# Designing a minibinder against an Algoriphagus glycine zipper family protein

Target sequence: MPFTPQTFRPSFEVNPKLAKAAHNLSSLLIAIGQKSITPGHEQKINEMVAGVNDFSSPDPELLKHLTSVQVGILKLLENDLQIVAKNHYQGQWLAIGMAAFGIPLGVAFGASLGNMAFMGLGLPIGMGIGIAVGTAKDTQALQEGRQLNWISK

Starting binder: SDDDLTPNEKRRKWYRKNLPMLQKIKKNVEEKLATGKPTAIERFIAELALKNAKKVIKYLKEMLAQ

Computed backbone of the complex, before any changes:
Amino acid sequence: MPFTPQTFRPSFEVNPKLAKAAHNLSSLLIAIGQKSITPGHEQKINEMVAGVNDFSSPDPELLKHLTSVQVGILKLLENDLQIVAKNHYQGQWLAIGMAAFGIPLGVAFGASLGNMAFMGLGLPIGMGIGIAVGTAKDTQALQEGRQLNWISK
Amino acid sequence: SDDDLTPNEKRRKWYRKNLPMLQKIKKNVEEKLATGKPTAIERFIAELALKNAKKVIKYLKEMLAQ
């Protein structure tokens, strides 16, 4: 069940961004290994890691590829299994709360009170709602065993 | 450029951009509550915004300290 290990590359020793991206992916795979996932999803993740190991482009392209594989694995886990990293919903809903609640509330305050100085007050309110919603969803994921012991770095 | 940023670096950039904006809103609301004569509805909205600004500022500072 262990995932395919990443191939060592000498550039990991001299390129800090590349080394960090490789470490983030390795730590993600360790965290996924602590969950029960289907053999089909294990195979898909192993194929993505094998694609990283076979990547033969220069360091800037390798860095982009490592990042895209990490994002791709996280999308697969969320879309198919509803498995998420720590703080996933908090980060997502902070931005959603600002855009979906904060801006419309601010417009409503400014218009209804006849004072556009109140428009900005919607932003903290919407973001606060977003944190509350995101925290509840992160707590639910943890309680339901759907949270990886991993934070995106 | 943003093309070279990891998802975490993009998120931290967003936090750094929004933290000063929220601190400014908090300061402006505190001044209005201290020196203005808000109606009951205006006071409720301002106090709700102040409460949430403090919460979000704390959250952003914690995330940036990691």
């Amino acid at each position: 069940m262990p995932f395919t290990p990443q191939t060592f590359r000498p550039s990991f020793e001299v390129n800090p961004k590349l080394a960090k991206a490789a470490h983030n992916l390795s730590s993600l795979l360790i965290a996924i290994g602590q969950k029960s996932i289907t053999p089909g999803h294990e195979q898909k993740i192993n194929e993505m890691v094998a694609g990283v190991n076979d990547f033969s482009s220069p360091d800037p392209e390798l860095l982009k590829h490592l990042t895209s594989v990490q994002v791709g694995i996280l999308k697969l886990l969320e879309n198919d299994l509803q498995i998420v990293a720590k703080n996933h919903y908090q980060g997502q809903w902070l931005a959603i709360g600002m855009a979906a609640f904060g801006i419309p509330l601010g417009v409503a305050f400014g218009a209804s009170l006849g004072n556009m100085a109140f428009m900005g007050l919607g932003l903290p309110i919407g973001m606060g709602i977003g944190i509350a919603v995101g925290t509840a969803k992160d707590t639910q994921a943890l309680q339901e065993g759907r949270q990886l012991n991993w934070i995106s770095k | 450029s943003d093309d070279d940023l990891t998802p975490n670096e993009k998120r931290r950039k967003w936090y750094r951009k929004n933290l000063p904006m929220l601190q400014k809103i908090k300061k402006n609301v505190e001044e209005k509550l201290a020196t203005g004569k808000p109606t009951a509805i205006e006071r409720f909205i301002a106090e709700l915004a102040l409460k949430n600004a403090k919460k979000v500022i704390k959250y952003l500072k914690e995330m940036l300290a990691q």

Every structure and binding outcome here is predicted by computation rather than measured.

## Mutant 1

In the starting binder, our first reference, Leu22 touches target Pro124 and Met127, Glu42 meets target Leu113 and Phe118, and Ala53 rests on target Pro124. What follows from changing Leu22 to Gly, Glu42 to Asp and Ala53 to Val?

Result: These substitutions are expected to hurt badly, and no reliable complex emerges. Lost leucine packing or crowding by valine could be responsible.

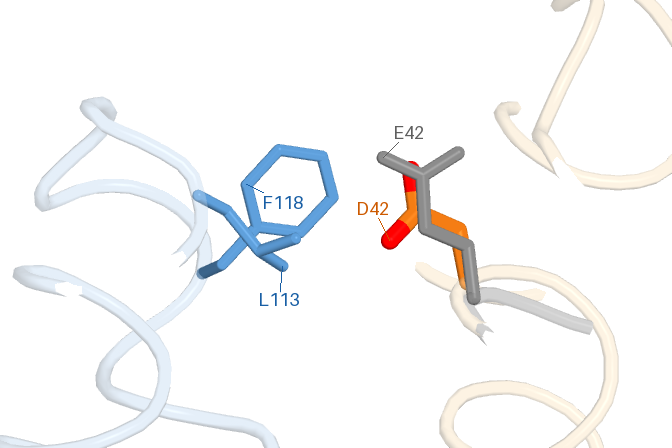
Glu42 to Asp, with the old side chain gray, the new one orange, and target Leu113 and Phe118 blue. Throughout, dashed lines are the polar contacts of just the one model drawn; the text follows the consensus of the predictions, so the two can differ.

## Mutant 2

Binder Leu22 and Ala53 share target Pro124, and the leucine also reaches target Met127. How do Leu22 to Ile and Ala53 to Leu fare?

Result: The pair is expected to hurt greatly, leaving the binder's placement uncertain. Both positions remain hydrophobic, which suggests that shape and size matter around this proline.

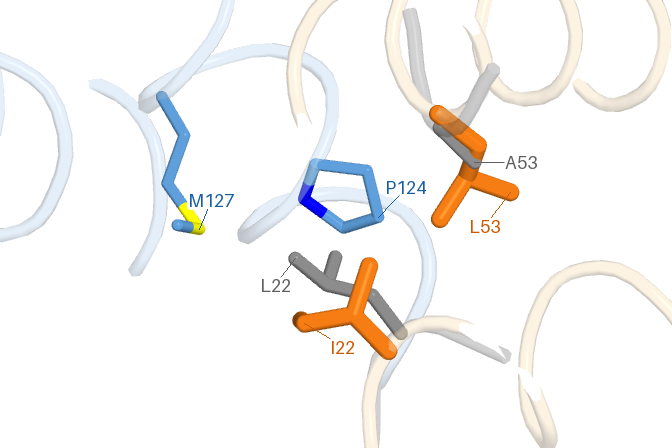
Leu22 to Ile and Ala53 to Leu beside target Pro124 and Met127.

## Mutant 3

Binder Ala46 grazes target Leu121, Leu48 lies against target Ile125, and Ala53 meets target Pro124. What about Ala46 to Leu, Leu48 to Thr and Ala53 to Ile?

Result: Together they are expected to hurt severely. No dependable pose appears, perhaps because threonine offers less hydrophobic surface while isoleucine needs more room than alanine.

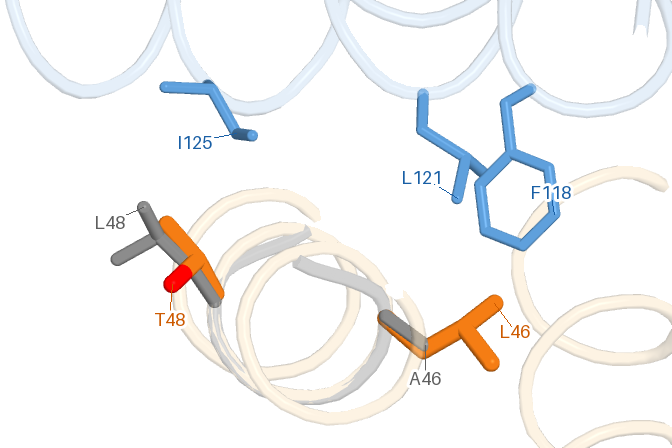
Ala46 to Leu and Leu48 to Thr, overlaid on the reference pose, with target Phe118, Leu121 and Ile125.

## Mutant 4

Binder Lys32 and Ala46 skim target Ala117 and Leu121 respectively, while Tyr59 covers target Gln90, Leu94 and Ile131. What comes of Lys32 to Glu, Ala46 to Leu and Tyr59 to Trp?

Result: This mutant is expected to hurt. Leu46 settles against target Leu121, and Trp59 adds a hydrogen bond to target Gln90. However, Glu32 has no stable partner, and binder Trp14 loses target Ala95. These mixed changes leave the cause unclear.

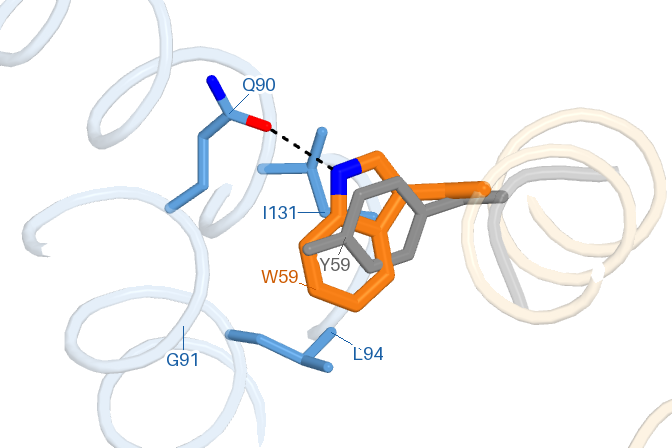
Tyr59 to Trp among target Gln90, Leu94 and Ile131.

## Mutant 5

Binder Asp3, in a loop, brushes target Lys64, and Leu22 sits against target Pro124 and Met127. What happens with Asp3 to Tyr and Leu22 to Lys?

Result: The changes are expected to hurt sharply, with no convincing arrangement of the complex. Placing a charged lysine against nonpolar target residues is a plausible cause.

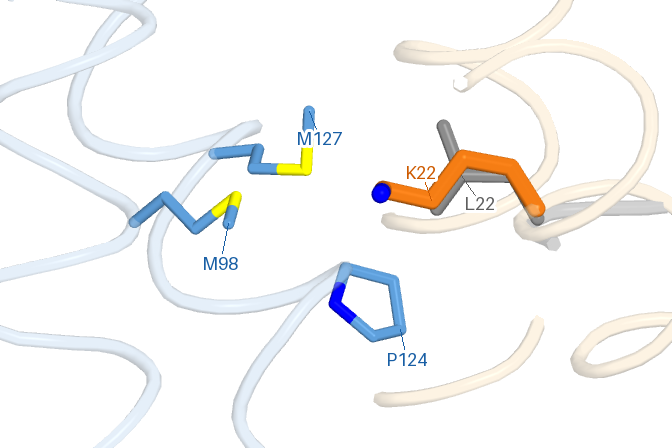
Leu22 to Lys, overlaid on the reference pose, with target Met98, Pro124 and Met127.

## Mutant 6

On the binder's second helix, Asn52 contacts target Pro124 and Ile125, and Ala53 shares that proline. How do Asn52 to Val and Ala53 to Phe compare with the reference?

Result: They are expected to hurt a great deal. The binder cannot be placed reliably, as with each earlier enlargement of Ala53, so an aromatic ring probably lacks room there.

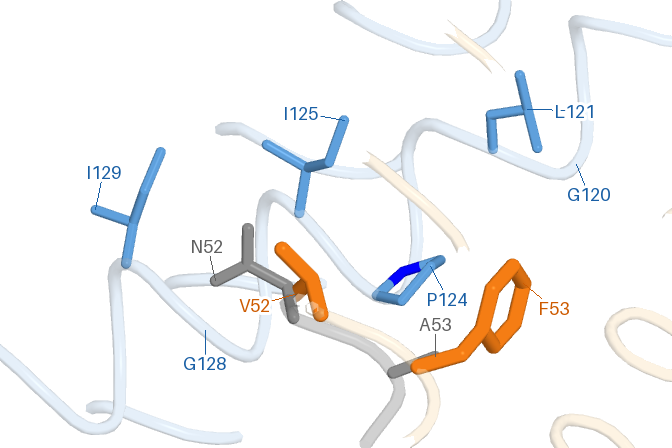
Asn52 to Val and Ala53 to Phe near target Leu121, Pro124 and Ile125.

## Mutant 7

Binder Ala49 nestles against target Leu121 and Ile125, and Tyr59 against target Gln90, Leu94 and Ile131. What is the effect of Ala49 to Ser and Tyr59 to Arg?

Result: This pair is expected to help, and the mutant becomes the reference. Ser49 retains alanine's packing and hydrogen bonds to the backbone of target Leu121. Arg59 keeps target Ile131 and hydrogen bonds to target Asn87 and Gln90, while binder Gln66 also bonds to that asparagine. A compact hydroxyl and a long hydrogen bond donor seem to suit their sites, though their contributions cannot be separated.

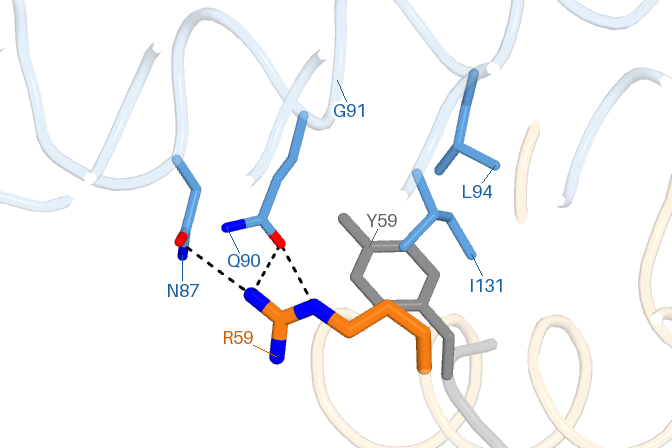
Tyr59 to Arg with target Asn87, Gln90, Leu94 and Ile131.

## Mutant 8

Binder Pro7 touches target Val71, Ile25 touches target Pro124, and Glu42 meets target Leu113 and Phe118. What if we change Pro7 to Ser, Ile25 to Asn and Glu42 to Asp?

Result: The combination is expected to hurt heavily. All three replacements make only glancing contact, and binder Asn8 loses its hydrogen bond to the backbone of target Lys153. Reduced nonpolar packing probably outweighs new contacts from binder Arg11 and Val29.

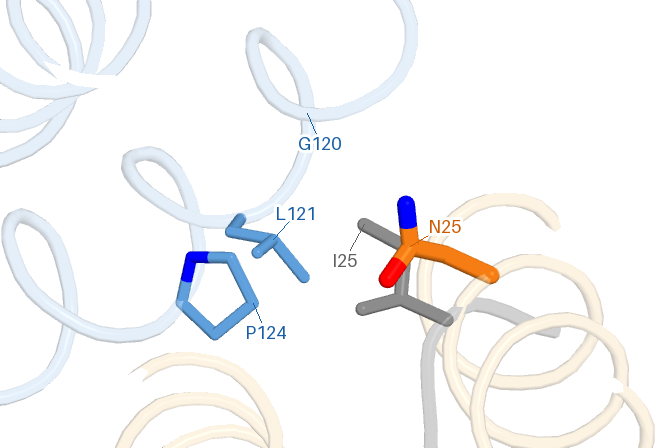
Ile25 to Asn near target Gly120, Leu121 and Pro124.

## Mutant 9

Binder loop residue Thr6 lightly contacts target Thr67, and Ala53 rests on target Pro124. Where do Thr6 to Asn and Ala53 to Ile lead?

Result: They are expected to hurt badly, and no trustworthy pose results. Since Thr6 makes so little contact, crowding at position 53 is the likelier explanation.

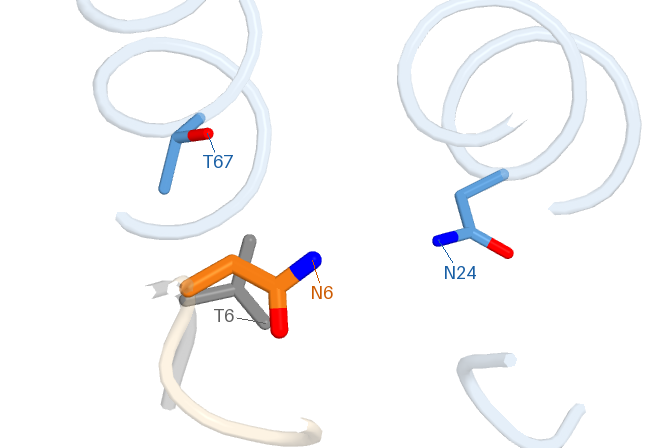
Thr6 to Asn beside target Asn24 and Thr67.

## Mutant 10

Binder Ser49 bonds to the backbone of target Leu121, and Arg59 to target Asn87 and Gln90. What do Ser49 to Leu and Arg59 to Thr do?

Result: This pairing is expected to hurt severely, leaving the complex unresolved. Leucine adds bulk and lacks a hydroxyl, while threonine is probably too short to reach arginine's partners.

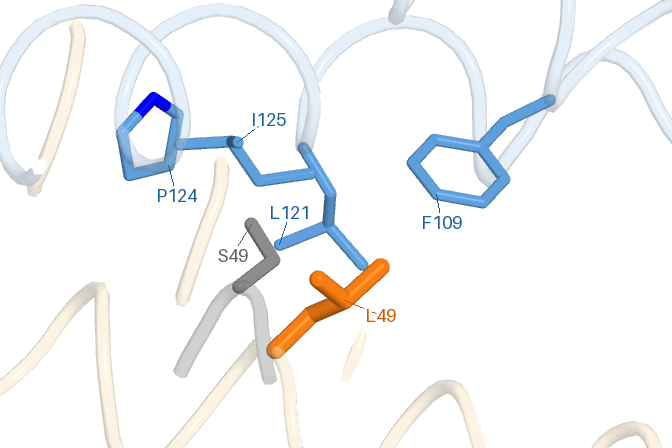
Ser49 to Leu among target Phe109, Leu121, Pro124 and Ile125.

## Mutant 11

Binder Asn52 lies on target Pro124 and Ile125, while Lys55 just reaches target Ile131. How does the design respond to Asn52 to His and Lys55 to Leu?

Result: The substitutions are expected to help, and both enter the reference. His52 keeps the old contacts and adds target Gly128, Leu55 presses against target Ile131, and binder Val29 gains target Leu121. Fuller coverage of this nonpolar surface may explain the gain.

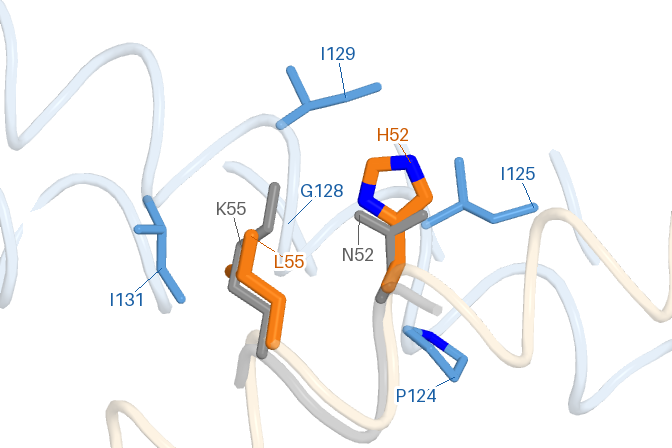
Asn52 to His and Lys55 to Leu with target Pro124, Ile125, Gly128 and Ile131.

## Mutant 12

Binder Leu5 grazes target Thr67, Arg11 meets target Gly91, and Ser49 fits against target Leu121 and Ile125. What follows from Leu5 to His, Arg11 to Gly and Ser49 to Val?

Result: All together, they are expected to hurt greatly, with no credible placement. Valine cannot make serine's side-chain hydrogen bond, and glycine may loosen the binder's first helix.

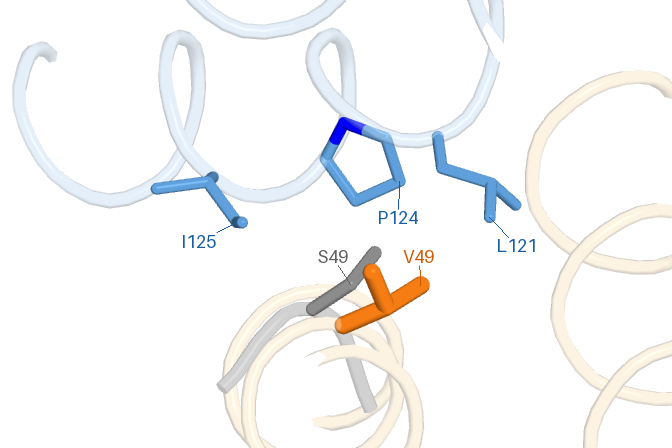
Ser49 to Val beside target Leu121, Pro124 and Ile125.

## Mutant 13

Binder Ser49 contacts target Leu121 and Ile125, and Met63 leans on target Asn87. What about Ser49 to Lys and Met63 to Asn?

Result: This mutant is expected to hurt substantially, and its pose is uncertain. A long, charged lysine likely fits poorly between hydrophobic residues that accommodate alanine or serine.

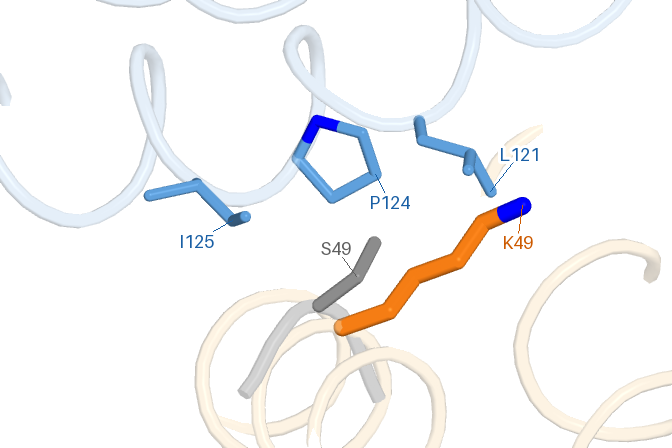
Ser49 to Lys near target Leu121, Pro124 and Ile125.

## Mutant 14

Binder Asn18 and Ala46 brush target Met98 and Leu121 respectively, and His52 spans target Pro124, Ile125 and Gly128. How do Asn18 to Lys, Ala46 to Gln and His52 to Ala fare?

Result: The trio is expected to help and is carried into the reference. Lys18 lies along target Met98 and Met127, Gln46 reaches target Phe118, and Ala52 retains target Pro124 and Ile125. The longer side chains may use their carbon segments for packing, offsetting contacts lost at binder positions 8, 29 and 52. No single substitution can be credited.

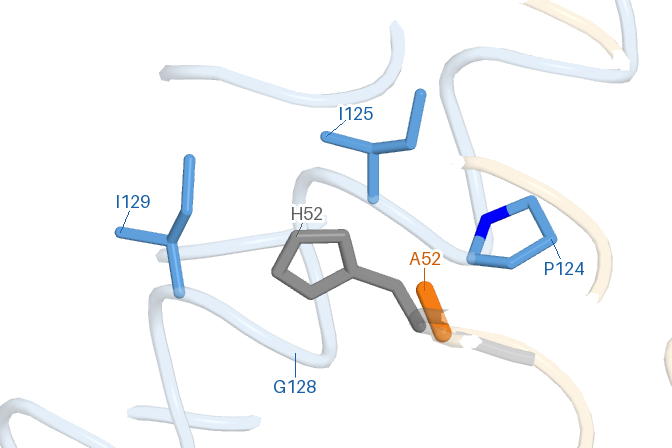
His52 to Ala with target Pro124, Ile125 and Gly128.

## Mutant 15

Binder Ala53 abuts target Pro124, and Val56 touches target Met127 and Ile131. What happens with Ala53 to Pro and Val56 to Ala?

Result: These changes are expected to hurt badly, yielding no reliable complex. Proline may distort the binder's second helix, while alanine at position 56 offers less packing surface.

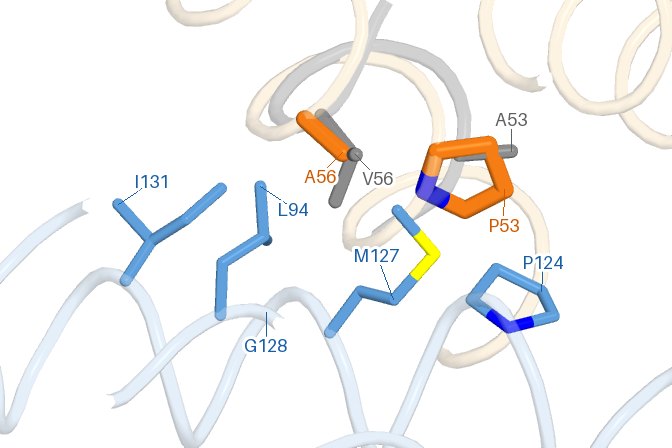
Val56 to Ala and Ala53 to Pro near target Pro124, Met127 and Ile131.

## Mutant 16

Binder Glu42 meets target Leu113 and Phe118, Val56 meets target Met127 and Ile131, and Arg59 bonds to target Asn87 and Gln90. What comes of Glu42 to Ala, Val56 to Arg and Arg59 to Glu?

Result: The set is expected to hurt. Arg56 hydrogen bonds to the backbone of target Pro124 but leaves target Ile131. Ala42 loses target Phe118, and Glu59 makes neither of the former hydrogen bonds. The losses apparently exceed the gains.

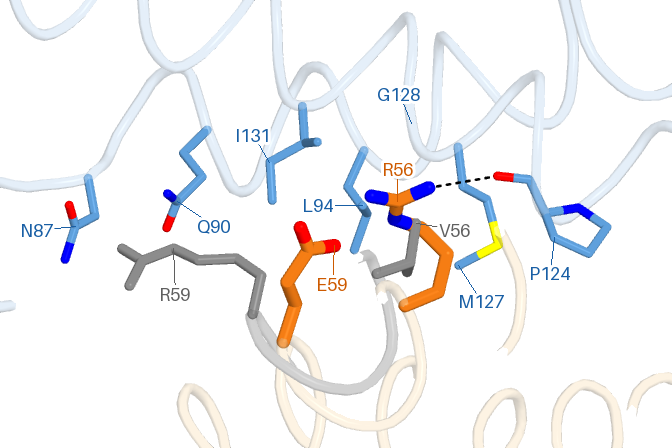
Val56 to Arg and Arg59 to Glu among target Asn87, Gln90, Pro124, Met127 and Ile131.

## Mutant 17

Binder Gln46 touches target Phe118, Ser49 bonds to the backbone of target Leu121, and Arg59 to target Asn87 and Gln90. What if we change Gln46 to Leu, Ser49 to Ala and Arg59 to Phe?

Result: Doing so is expected to hurt. Leu46 adds target Leu121, Ala49 keeps serine's packing, and Phe59 covers target Gln90, Leu94 and Ile131. The extra packing seems not to repay the hydrogen bonds lost at positions 49 and 59.

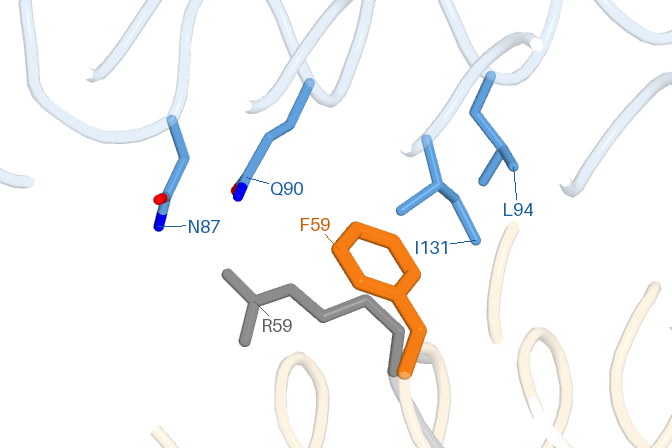
Arg59 to Phe with target Asn87, Gln90, Leu94 and Ile131.

## Mutant 18

Binder Trp14 spreads across target Leu94, Ala95, Met98 and Met127, and Gln66 hydrogen bonds to target Asn87. What is the effect of Trp14 to Ile and Gln66 to Ser?

Result: The two are expected to hurt. Neither replacement holds a lasting contact, suggesting that these smaller side chains cannot reach the target.

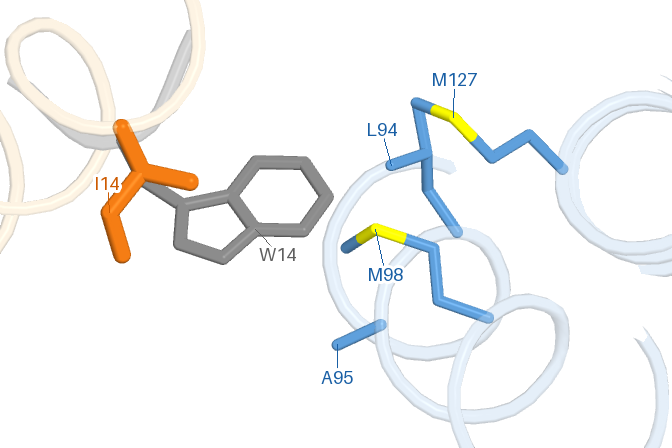
Trp14 to Ile facing target Leu94, Ala95, Met98 and Met127.

## Mutant 19

Binder Gln46 rests on target Phe118, and Arg59 engages target Asn87, Gln90 and Ile131. How do Gln46 to Leu and Arg59 to Trp compare with the reference?

Result: They are expected to make little difference, so the reference stays. Leu46 adds target Leu121, and Trp59 bonds to target Gln90 while covering target Leu94 and Ile131. Binder Trp14 and Ile45 lose some packing. Keeping Ser49, or a hydrogen bond from position 59, may explain why this fares better than mutant 17.

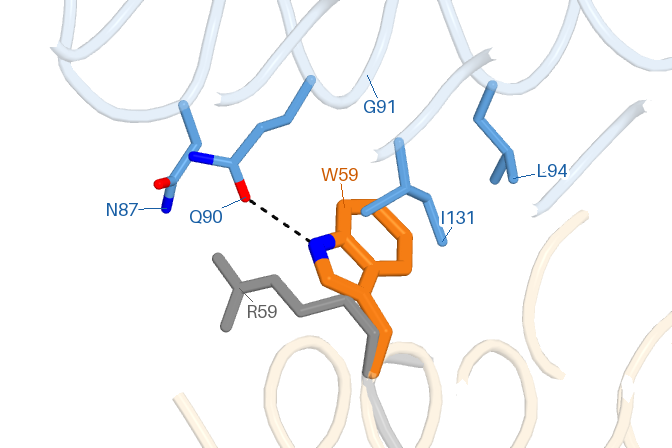
Arg59 to Trp beside target Asn87, Gln90, Leu94 and Ile131.

## What this target wants from a binder

The best design is mutant 14, which has a confidently modelled interface and is predicted to bind far better than the start. Its net substitutions are Asn18 to Lys, Ala46 to Gln, Ala49 to Ser, Asn52 to Ala, Lys55 to Leu and Tyr59 to Arg.

Final binder: SDDDLTPNEKRRKWYRKKLPMLQKIKKNVEEKLATGKPTAIERFIQELSLKAAKLVIKRLKEMLAQ

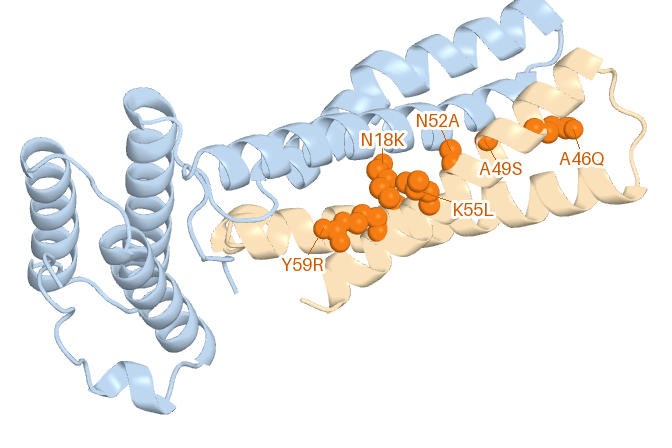
The final complex, with the target pale blue, the binder pale orange and side chains that differ from the start as orange spheres.

The predictions favor two helices covering a largely hydrophobic target surface. On the binder's first helix, they favor a broad aromatic Trp14 over target Leu94 and Met98, a long Lys18 beside it, and nonpolar Leu22 and Ile25 around target Pro124.

On the second helix, they favor small residues at 49 and 53: serine bonding to the backbone of target Leu121, and alanine against target Pro124. Position 52 accepts several sizes. Binder Glu42 and Gln46 supply the length to reach target Phe118, hydrophobic Leu55 and Val56 cover target Ile131, and Arg59 donates hydrogen bonds to target Asn87 and Gln90, with tryptophan a possible alternative.

The predictions disfavor enlarging binder Ser49 or Ala53, shrinking Trp14, replacing Leu22, and giving up the hydrogen bonds at both 49 and 59. Because every mutant combines substitutions, these preferences remain inferences.